# A Nanobody on the Surface of an Archaeal Thioredoxin Family Protein

The surface covered by the binder comprised a positively charged stretch of helix and several neighboring loops. It belonged to the target, a thioredoxin family protein from Archaea, and the binder was a nanobody. All structures and binding effects described here were model predictions, so experiments might show something different.

Target sequence: MPHVIEVFTAGCPLCRSTLGMVEIGKCASCLLIERDLAKPDVRVHRLARKYGIRAAPTIVVDGKIKVEGKPDFLWMCGDDFYARLEREFPLHPSRKALDQPESDLEL

Starting nanobody: QVQLQESGGGLVQAGGSLRLSCAVSGITVSSYIMYWYRQAPGKQRELVAIILPGGTAAYADSAKGRFTISRDNTKNTVYLQMDNLKPEDTAVYYCNASDSDSDYWGQGTQVTVSS

Here is the predicted structure of the unmutated complex.
């Protein structure tokens, strides 16, 4: 299944190496998009705020997986890999989701 | 009530330096993406620098090598150190704090660089 892989970058050597590693490891059908924070692109900055980007590089997959920093593992192709990423690096950590937004939680 | 207040602008000769400050209250600067923008007369507002919650900085091409964004979390303040200033840097400089739900702006501070 093709994935959309967004890499938020800040013009750093670690950012370049992360882009290269993902490009080599991803499936051919997957889309790799660089989101360069040094550019004034309104959409890039809107997405950075939406995803809560805290560091560069940061990899966001399908808007539901967020890996901060250069991964210490190789990027791979395959459903098992992305299932593990979603389990280990959810964009919205399950602590808040699993606690359920009970009516007594304050916003 | 969130307030962002810029200071440190003024008149400086080309080649000089200024340090802008953005004092923030009502929010914690390290929880937001913090930006410096500038707007010259008759031009659109443009990005200058960004500092992410984790401390990573990024710079527009016009600022690279000359400007440095930094943050002091104990003072809840963001800075823009501007070195080797040029007449083209003349603008009102704005501080901005953004996250997924919120977008806060200061009133701006004028920087004027004379040749």
């Amino acid at each position: 299944m093709p994935h959309v892989i967004e890499v938020f970058t800040a013009g750093c050597p670690l950012c370049r190496s992360t882009l290269g590693m993902v490009e080599i490891g991803k499936c051919a059908s997957c889309l790799l998009i660089e989101r360069d924070l040094a550019k004034p692109d309104v959409r890039v900055h809107r997405l950075a705020r939406k995803y809560g980007i805290r560091a560069a590089p940061t990899i966001v997959v399908d808007g539901k997986i967020k890996v901060e920093g250069k991964p210490d593992f190789l990027w791979m192709c395959g459903d098992d890999f992305y299932a593990r990423l979603e389990r280990e690096f959810p964009l919205h950590p399950s602590r808040k989701a699993l606690d359920q937004p009970e009516s007594d939680l304050e916003l | 009530q969130v307030q962002l207040q810029e200071s440190g602008g003024g008149l400086v000769q080309a080649g000089g330096s200024l340090r802008l400050s953005c004092a923030v209250s009502g929010i914690t600067v390290s929880s937001y993406i913090m930006y410096w923008y500038r707007q010259a007369p008759g031009k659109q507002r443009e990005l200058v620098a960004i500092i992410l919650p984790g401390g990573t900085a990024a710079y527009a091409d016009s600022a690279k090598g000359r400007f440095t964004i930094s943050r002091d979390n104990t003072k809840n303040t963001v800075y823009l150190q501007m070195d080797n200033l040029k007449p083209e840097d003349t603008a009102v400089y704005y501080c901005n704090a953004s996250d997924s739900d919120s977008d806060y702006w200061g009133q701006g501070t004028q920087v004027t660089v004379s040749s």

Residues were numbered sequentially along each chain, not by an antibody scheme. The target's helix presented His45, Ala48, Arg49 and Lys50, and its loops presented Ala10, Leu37 to Pro40, and Ile53 to Ala56. The nanobody met the helix with its first and third binding loops, CDR1 and CDR3, and the target's loops mainly with CDR2. Each mutant was built from, and compared with, the best design so far, called the baseline.

## Mutant 1: Tryptophan in place of Ala58

The nanobody's Ala58, in CDR2, rested against the target's Ala10, Leu37 and Ala38. Tryptophan here left the predicted hold on the target far looser than the baseline's. No reliable binding arrangement emerged, probably because a space suited to a methyl group could not take a double ring.

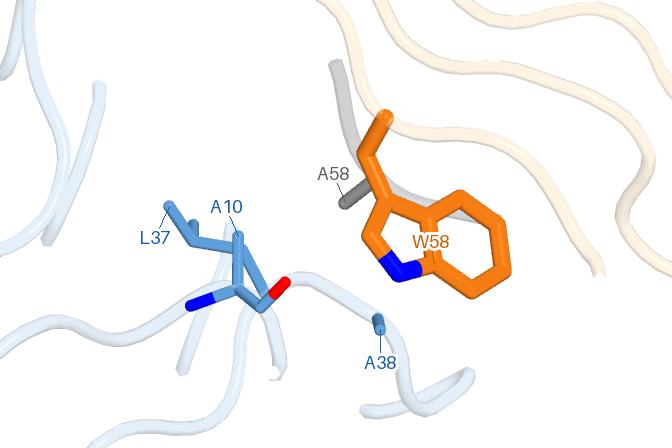
Tryptophan in place of Ala58 near Ala10, Leu37 and Ala38, with the old side chain gray, the new one orange and the target's residues blue. These views use one predicted model apiece and draw its polar contacts as dashes; the description keeps to bonds found in a majority of the models.

## Mutant 2: Valine in place of Ile33

In CDR1, Ile33 lay against Ala48 and Arg49 of the target's helix. The valine mutant was predicted to be a much weaker binder than the baseline. It could not be placed on the target with confidence. Valine is just one carbon smaller, which suggested that reach mattered here.

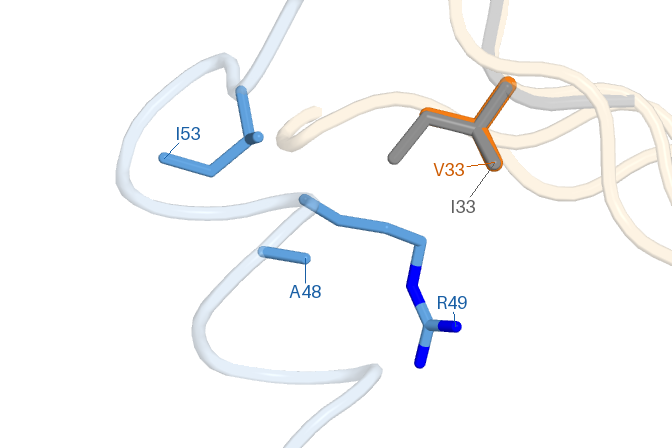
Valine in place of Ile33, laid onto the earlier design's pose, with the target's Ala48, Arg49 and Ile53.

## Mutant 3: Glutamate in place of Ile33

This mutation put a negative charge where isoleucine had met the target's Ala48 and Arg49. Its computed effect on binding was strongly unfavorable. Again no dependable complex appeared. Although glutamate can pair with arginine, the site seemed to need nonpolar surface, and burying a carboxylate costs it its bound water.

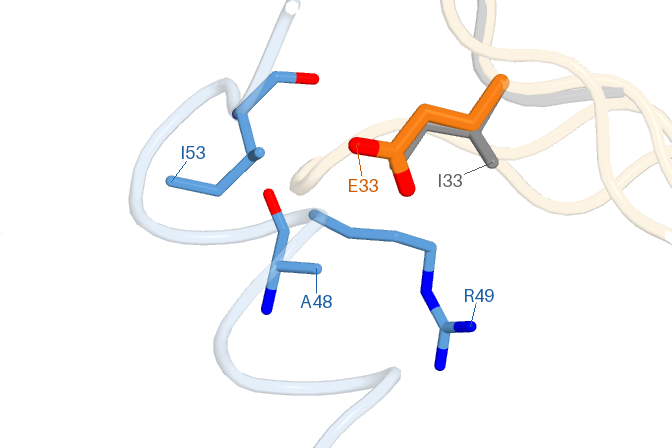
Glutamate in place of Ile33, superimposed on the earlier design's pose, beside the target's Ala48, Arg49 and Ile53.

## Mutant 4: Phenylalanine in place of Ile50

Ile50, in CDR2, only grazed the target's Leu37 and His45. With phenylalanine, the modelled association deteriorated. The ring packed against both residues, but three other contacts disappeared: the nanobody's Ile33 with Arg49, its Leu47 with Pro40, and its Ala58 with Leu37. The rigid ring may have made room for itself at its neighbors' expense.

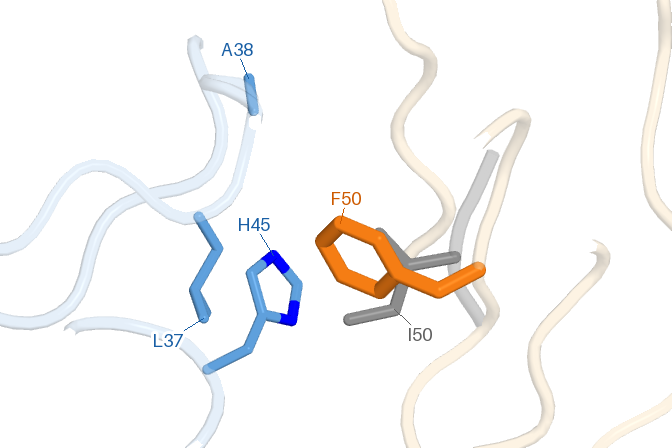
Phenylalanine in place of Ile50, with the target's Leu37, Ala38 and His45.

## Mutant 5: Tryptophan in place of Ser100

Ser100, in CDR3, made only glancing contact with the target's Arg49 and Lys50. When the tryptophan mutant was compared with the baseline, the predicted advantage went to the baseline. Yet Trp100 lay against Lys50 and formed a main-chain hydrogen bond with the backbone of Arg49, while the nanobody's Asp61 gained a salt bridge to the target's Lys39. These added contacts did not explain the loss.

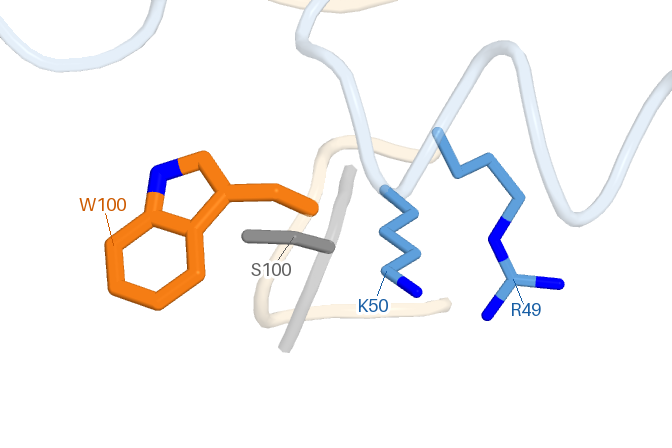
Tryptophan in place of Ser100, next to the target's Arg49 and Lys50.

## Mutant 6: Isoleucine in place of Thr56

The nanobody's Thr56, in CDR2, brushed three target alanines, Ala10, Ala55 and Ala56. Isoleucine left the computed grip far looser than the baseline's. No trustworthy pose was found. Despite the nonpolar neighbors, the position may have needed threonine's small size, its hydroxyl group, or both.

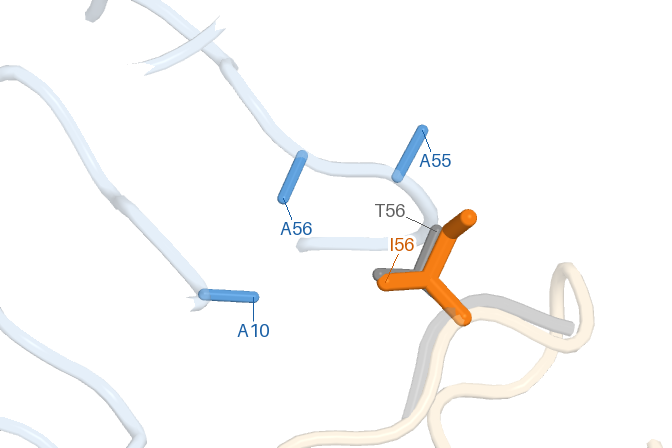
Isoleucine in place of Thr56, among the target's Ala10, Ala55 and Ala56.

## Mutant 7: Leucine in place of Ile50

This mutation moved a branch in the side chain that had skimmed the target's Leu37 and His45, without changing its size. The leucine mutant was predicted to be a much stronger binder and became the baseline.

Leu50 packed against Leu37, and the salt bridge from the nanobody's Asp61 to the target's Lys39 appeared. That bridge had also formed in mutant 5, so it was unlikely to be the whole explanation. Leucine, branching farther from the backbone, probably reached Leu37 better than isoleucine while avoiding the bulk of phenylalanine.

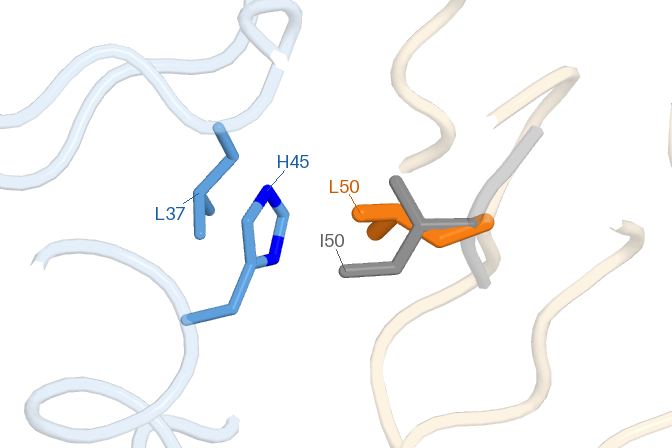
Leucine in place of Ile50, with the target's Leu37 and His45.

## Mutant 8: Tryptophan in place of Thr56

Here the largest side chain replaced the threonine that lightly touched the target's Ala10, Ala55 and Ala56. The predicted effect on binding was heavily unfavorable. Trp56 hydrogen-bonded to the backbone of Ala10 and lay against Gly11, Cys12 and Pro13, but the nanobody had adopted a different pose. Together with mutant 6, this suggested that the original arrangement had little room at this position.

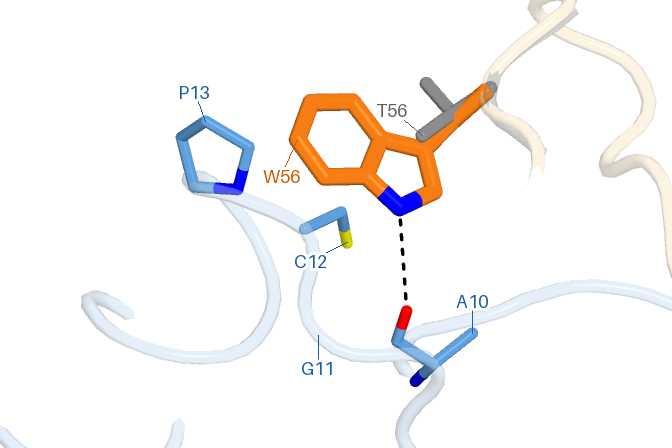
Tryptophan in place of Thr56, with the old binder laid onto the new pose, near the target's Ala10, Gly11, Cys12 and Pro13.

## Mutant 9: Glutamine in place of Ser100

Glutamine offered a longer polar side chain where serine had grazed the target's Arg49 and Lys50. The modelled association stayed about the same, and the baseline was retained. Like tryptophan, Gln100 made the backbone hydrogen bond with Arg49 and leaned on Lys50, so reaching that lysine appeared to bring no net benefit.

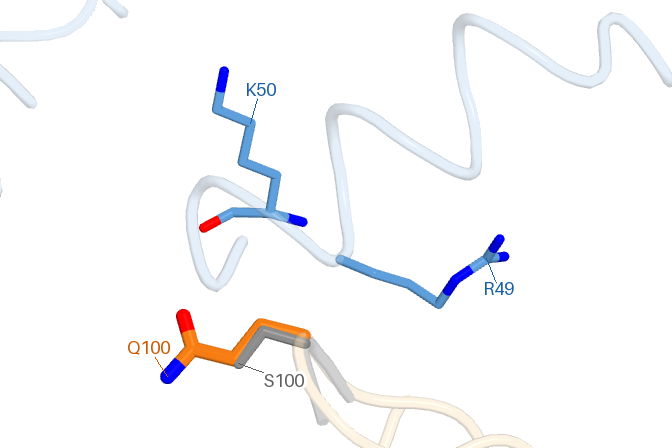
Glutamine in place of Ser100, beside the target's Arg49 and Lys50.

## Mutant 10: Glutamine in place of Asp99

Asp99, in CDR3, was in marginal contact with the target's Arg49. Against this mutant, the baseline had the advantage in predicted binding. Gln99 touched Arg49 just as lightly, so the contacts offered no explanation. One possibility was that aspartate's negative charge had attracted the basic helix from a distance.

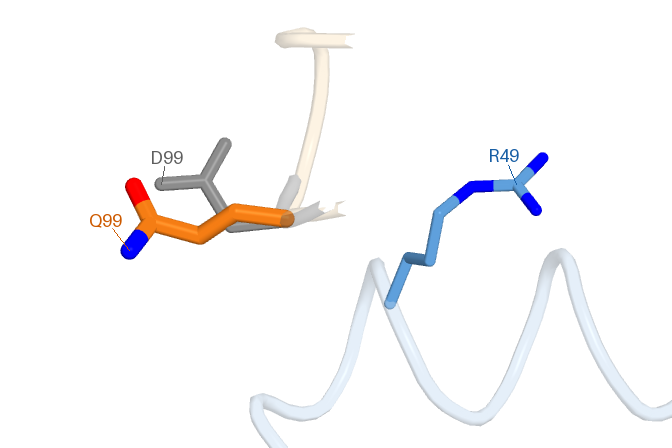
Glutamine in place of Asp99, near the target's Arg49.

## Mutant 11: Alanine in place of Ser100

This mutation removed the hydroxyl from the serine bordering the target's Arg49 and Lys50. It tightened the predicted hold on the target and was carried forward alongside Leu50.

Ala100 made the backbone hydrogen bond with Arg49 without packing against Lys50. All three replacements formed that bond, so it could not alone account for their different outcomes. Alanine perhaps allowed it at the least cost, having no long side chain to immobilize.

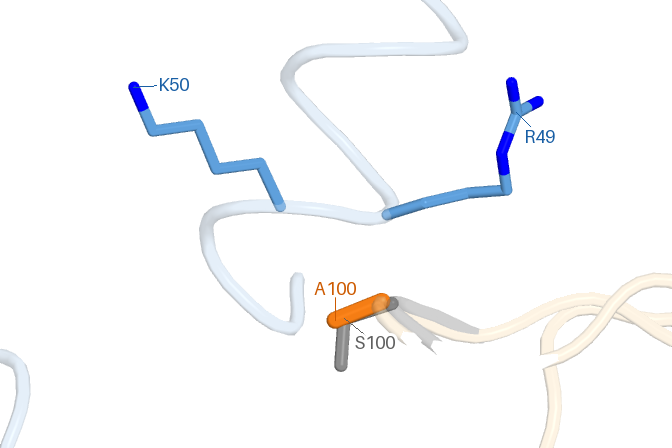
Alanine in place of Ser100, with the target's Arg49 and Lys50.

## Mutant 12: Valine in place of Ile33

Valine was tried again, now in a baseline whose Ile33 packed only against the target's Ala48. The mutant was computed to be a far weaker binder. As before, it had no convincing pose, suggesting that the two accepted mutations had not relieved the need for reach at this site.

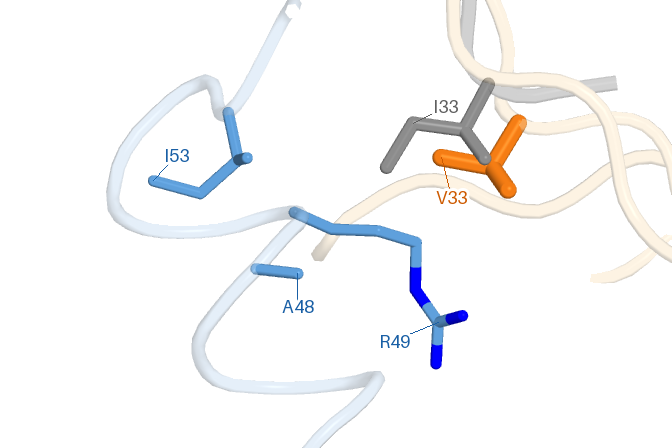
Valine in place of Ile33, with the target's Ala48, Arg49 and Ile53.

## Mutant 13: Tryptophan in place of Ile33

A broad aromatic ring replaced the isoleucine resting on the target's Ala48. The predicted effect on binding was favorable, and this mutant became the baseline.

Trp33 packed against Leu37, Ala48, Arg49 and Ile53 and hydrogen-bonded to the backbone of Ile53. Elsewhere, the nanobody's Tyr35 regained a hydrogen bond to Arg49, its Leu50 met His45 and its Thr56 met Ala55, although its Ala58 lost contact with Leu37. Tryptophan apparently filled a hollow between helix and loops that smaller residues could not span, with its ring NH available to satisfy a backbone carbonyl.

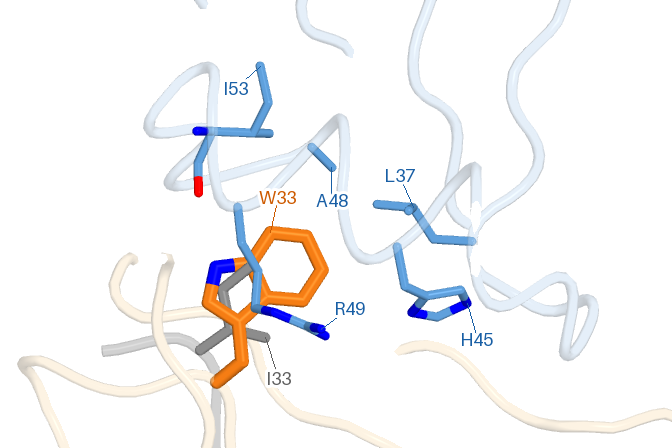
Tryptophan in place of Ile33, amid the target's Leu37, His45, Ala48, Arg49 and Ile53.

## Mutant 14: Arginine in place of Tyr35

Tyr35, in CDR1, packed against the target's His45 and hydrogen-bonded to both His45 and Arg49. With arginine, the modelled association deteriorated sharply. No credible complex remained. The mutation removed the ring and brought a positive charge toward Arg49, and either change could have been responsible.

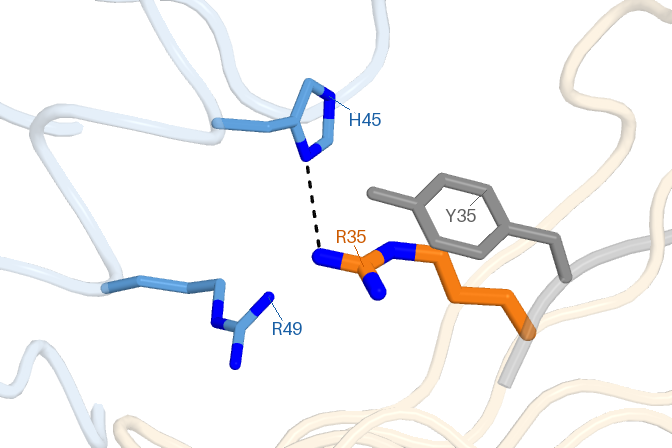
Arginine in place of Tyr35, with the target's His45 and Arg49.

## Mutant 15: Leucine in place of Tyr35

Leucine offered nonpolar bulk but no hydroxyl where tyrosine had bonded to the target's His45 and Arg49. Predicted binding favored the baseline by a wide margin.

Leu35 scarcely reached either residue. The nanobody's Ser98 gained a hydrogen bond to Arg49, but its Trp33 lost contact with Ile53, its Leu50 with His45, and its Thr56 with Ala55. Tyrosine thus seemed to seat the surrounding interface as well as making bonds of its own.

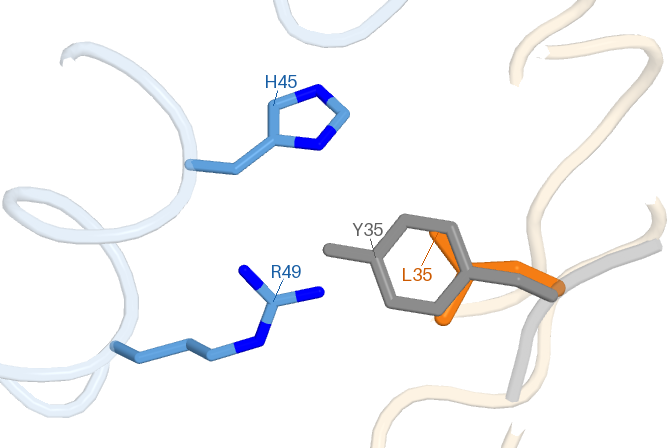
Leucine in place of Tyr35, facing the target's His45 and Arg49.

## Mutant 16: Tyrosine in place of Ala58

In this baseline, Ala58 sat against the target's Ala10 and Ala38. Tyrosine left the predicted hold far looser. As with tryptophan, no reliable pose emerged, again pointing to a space too narrow for an aromatic ring.

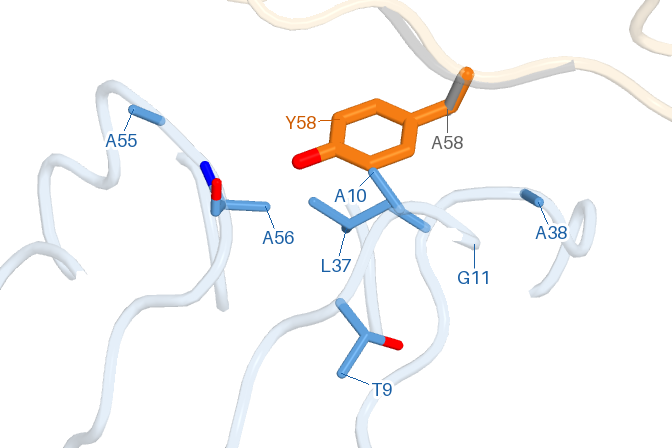
Tyrosine in place of Ala58, laid onto the earlier design's pose, with target residues including Ala10, Leu37, Ala38 and Ala55.

## What the target asked of a binder

The best design was mutant 13, which combined Trp33, Leu50 and Ala100. It was predicted to bind far better than the starting nanobody, with a confidently modelled interface.

Final nanobody: QVQLQESGGGLVQAGGSLRLSCAVSGITVSSYWMYWYRQAPGKQRELVALILPGGTAAYADSAKGRFTISRDNTKNTVYLQMDNLKPEDTAVYYCNASDADSDYWGQGTQVTVSS

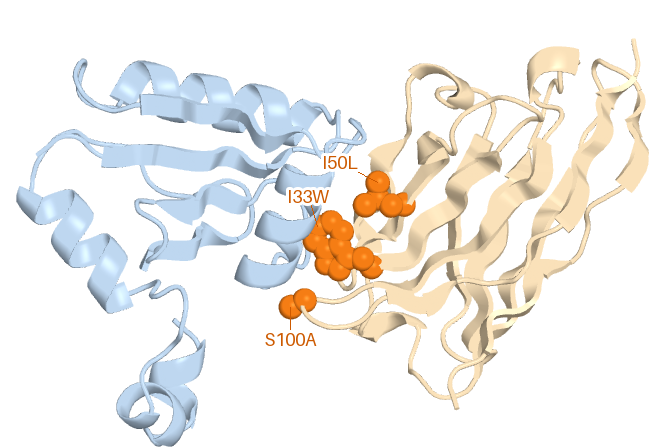
The whole final complex, with the target pale blue, the binder pale orange and the side chains that differ from the start as orange spheres.

At the center of the interface, the predictions favored two aromatic residues on the binder: tryptophan at 33, spanning the target's Leu37, Ala48, Arg49 and Ile53, and tyrosine at 35, hydrogen-bonding to His45 and Arg49. Beside them, leucine at 50 was preferred to both its isomer and phenylalanine.

Facing the target's alanine-rich loops, the predictions favored small residues: Ala58, and Thr56, which in the final model hydrogen-bonded to the backbone of the target's Ala56. In CDR3, near Arg49, they favored aspartate at 99 and alanine at 100. Other contacts were never tested by mutation: the binder's Leu47 on Pro40, Leu52 on Leu37, Arg54 and Ala55, Pro53 and Gly54 at Arg54, and Ser98 on Arg49.

The changes to avoid, according to the predictions, were shortening or charging position 33, replacing Tyr35, neutralizing Asp99, and adding bulk at 50, 56, 58 or, in the case of tryptophan, 100. Extra contacts were no guarantee of improvement, and large side chains were favored only where the target appeared to have room for them.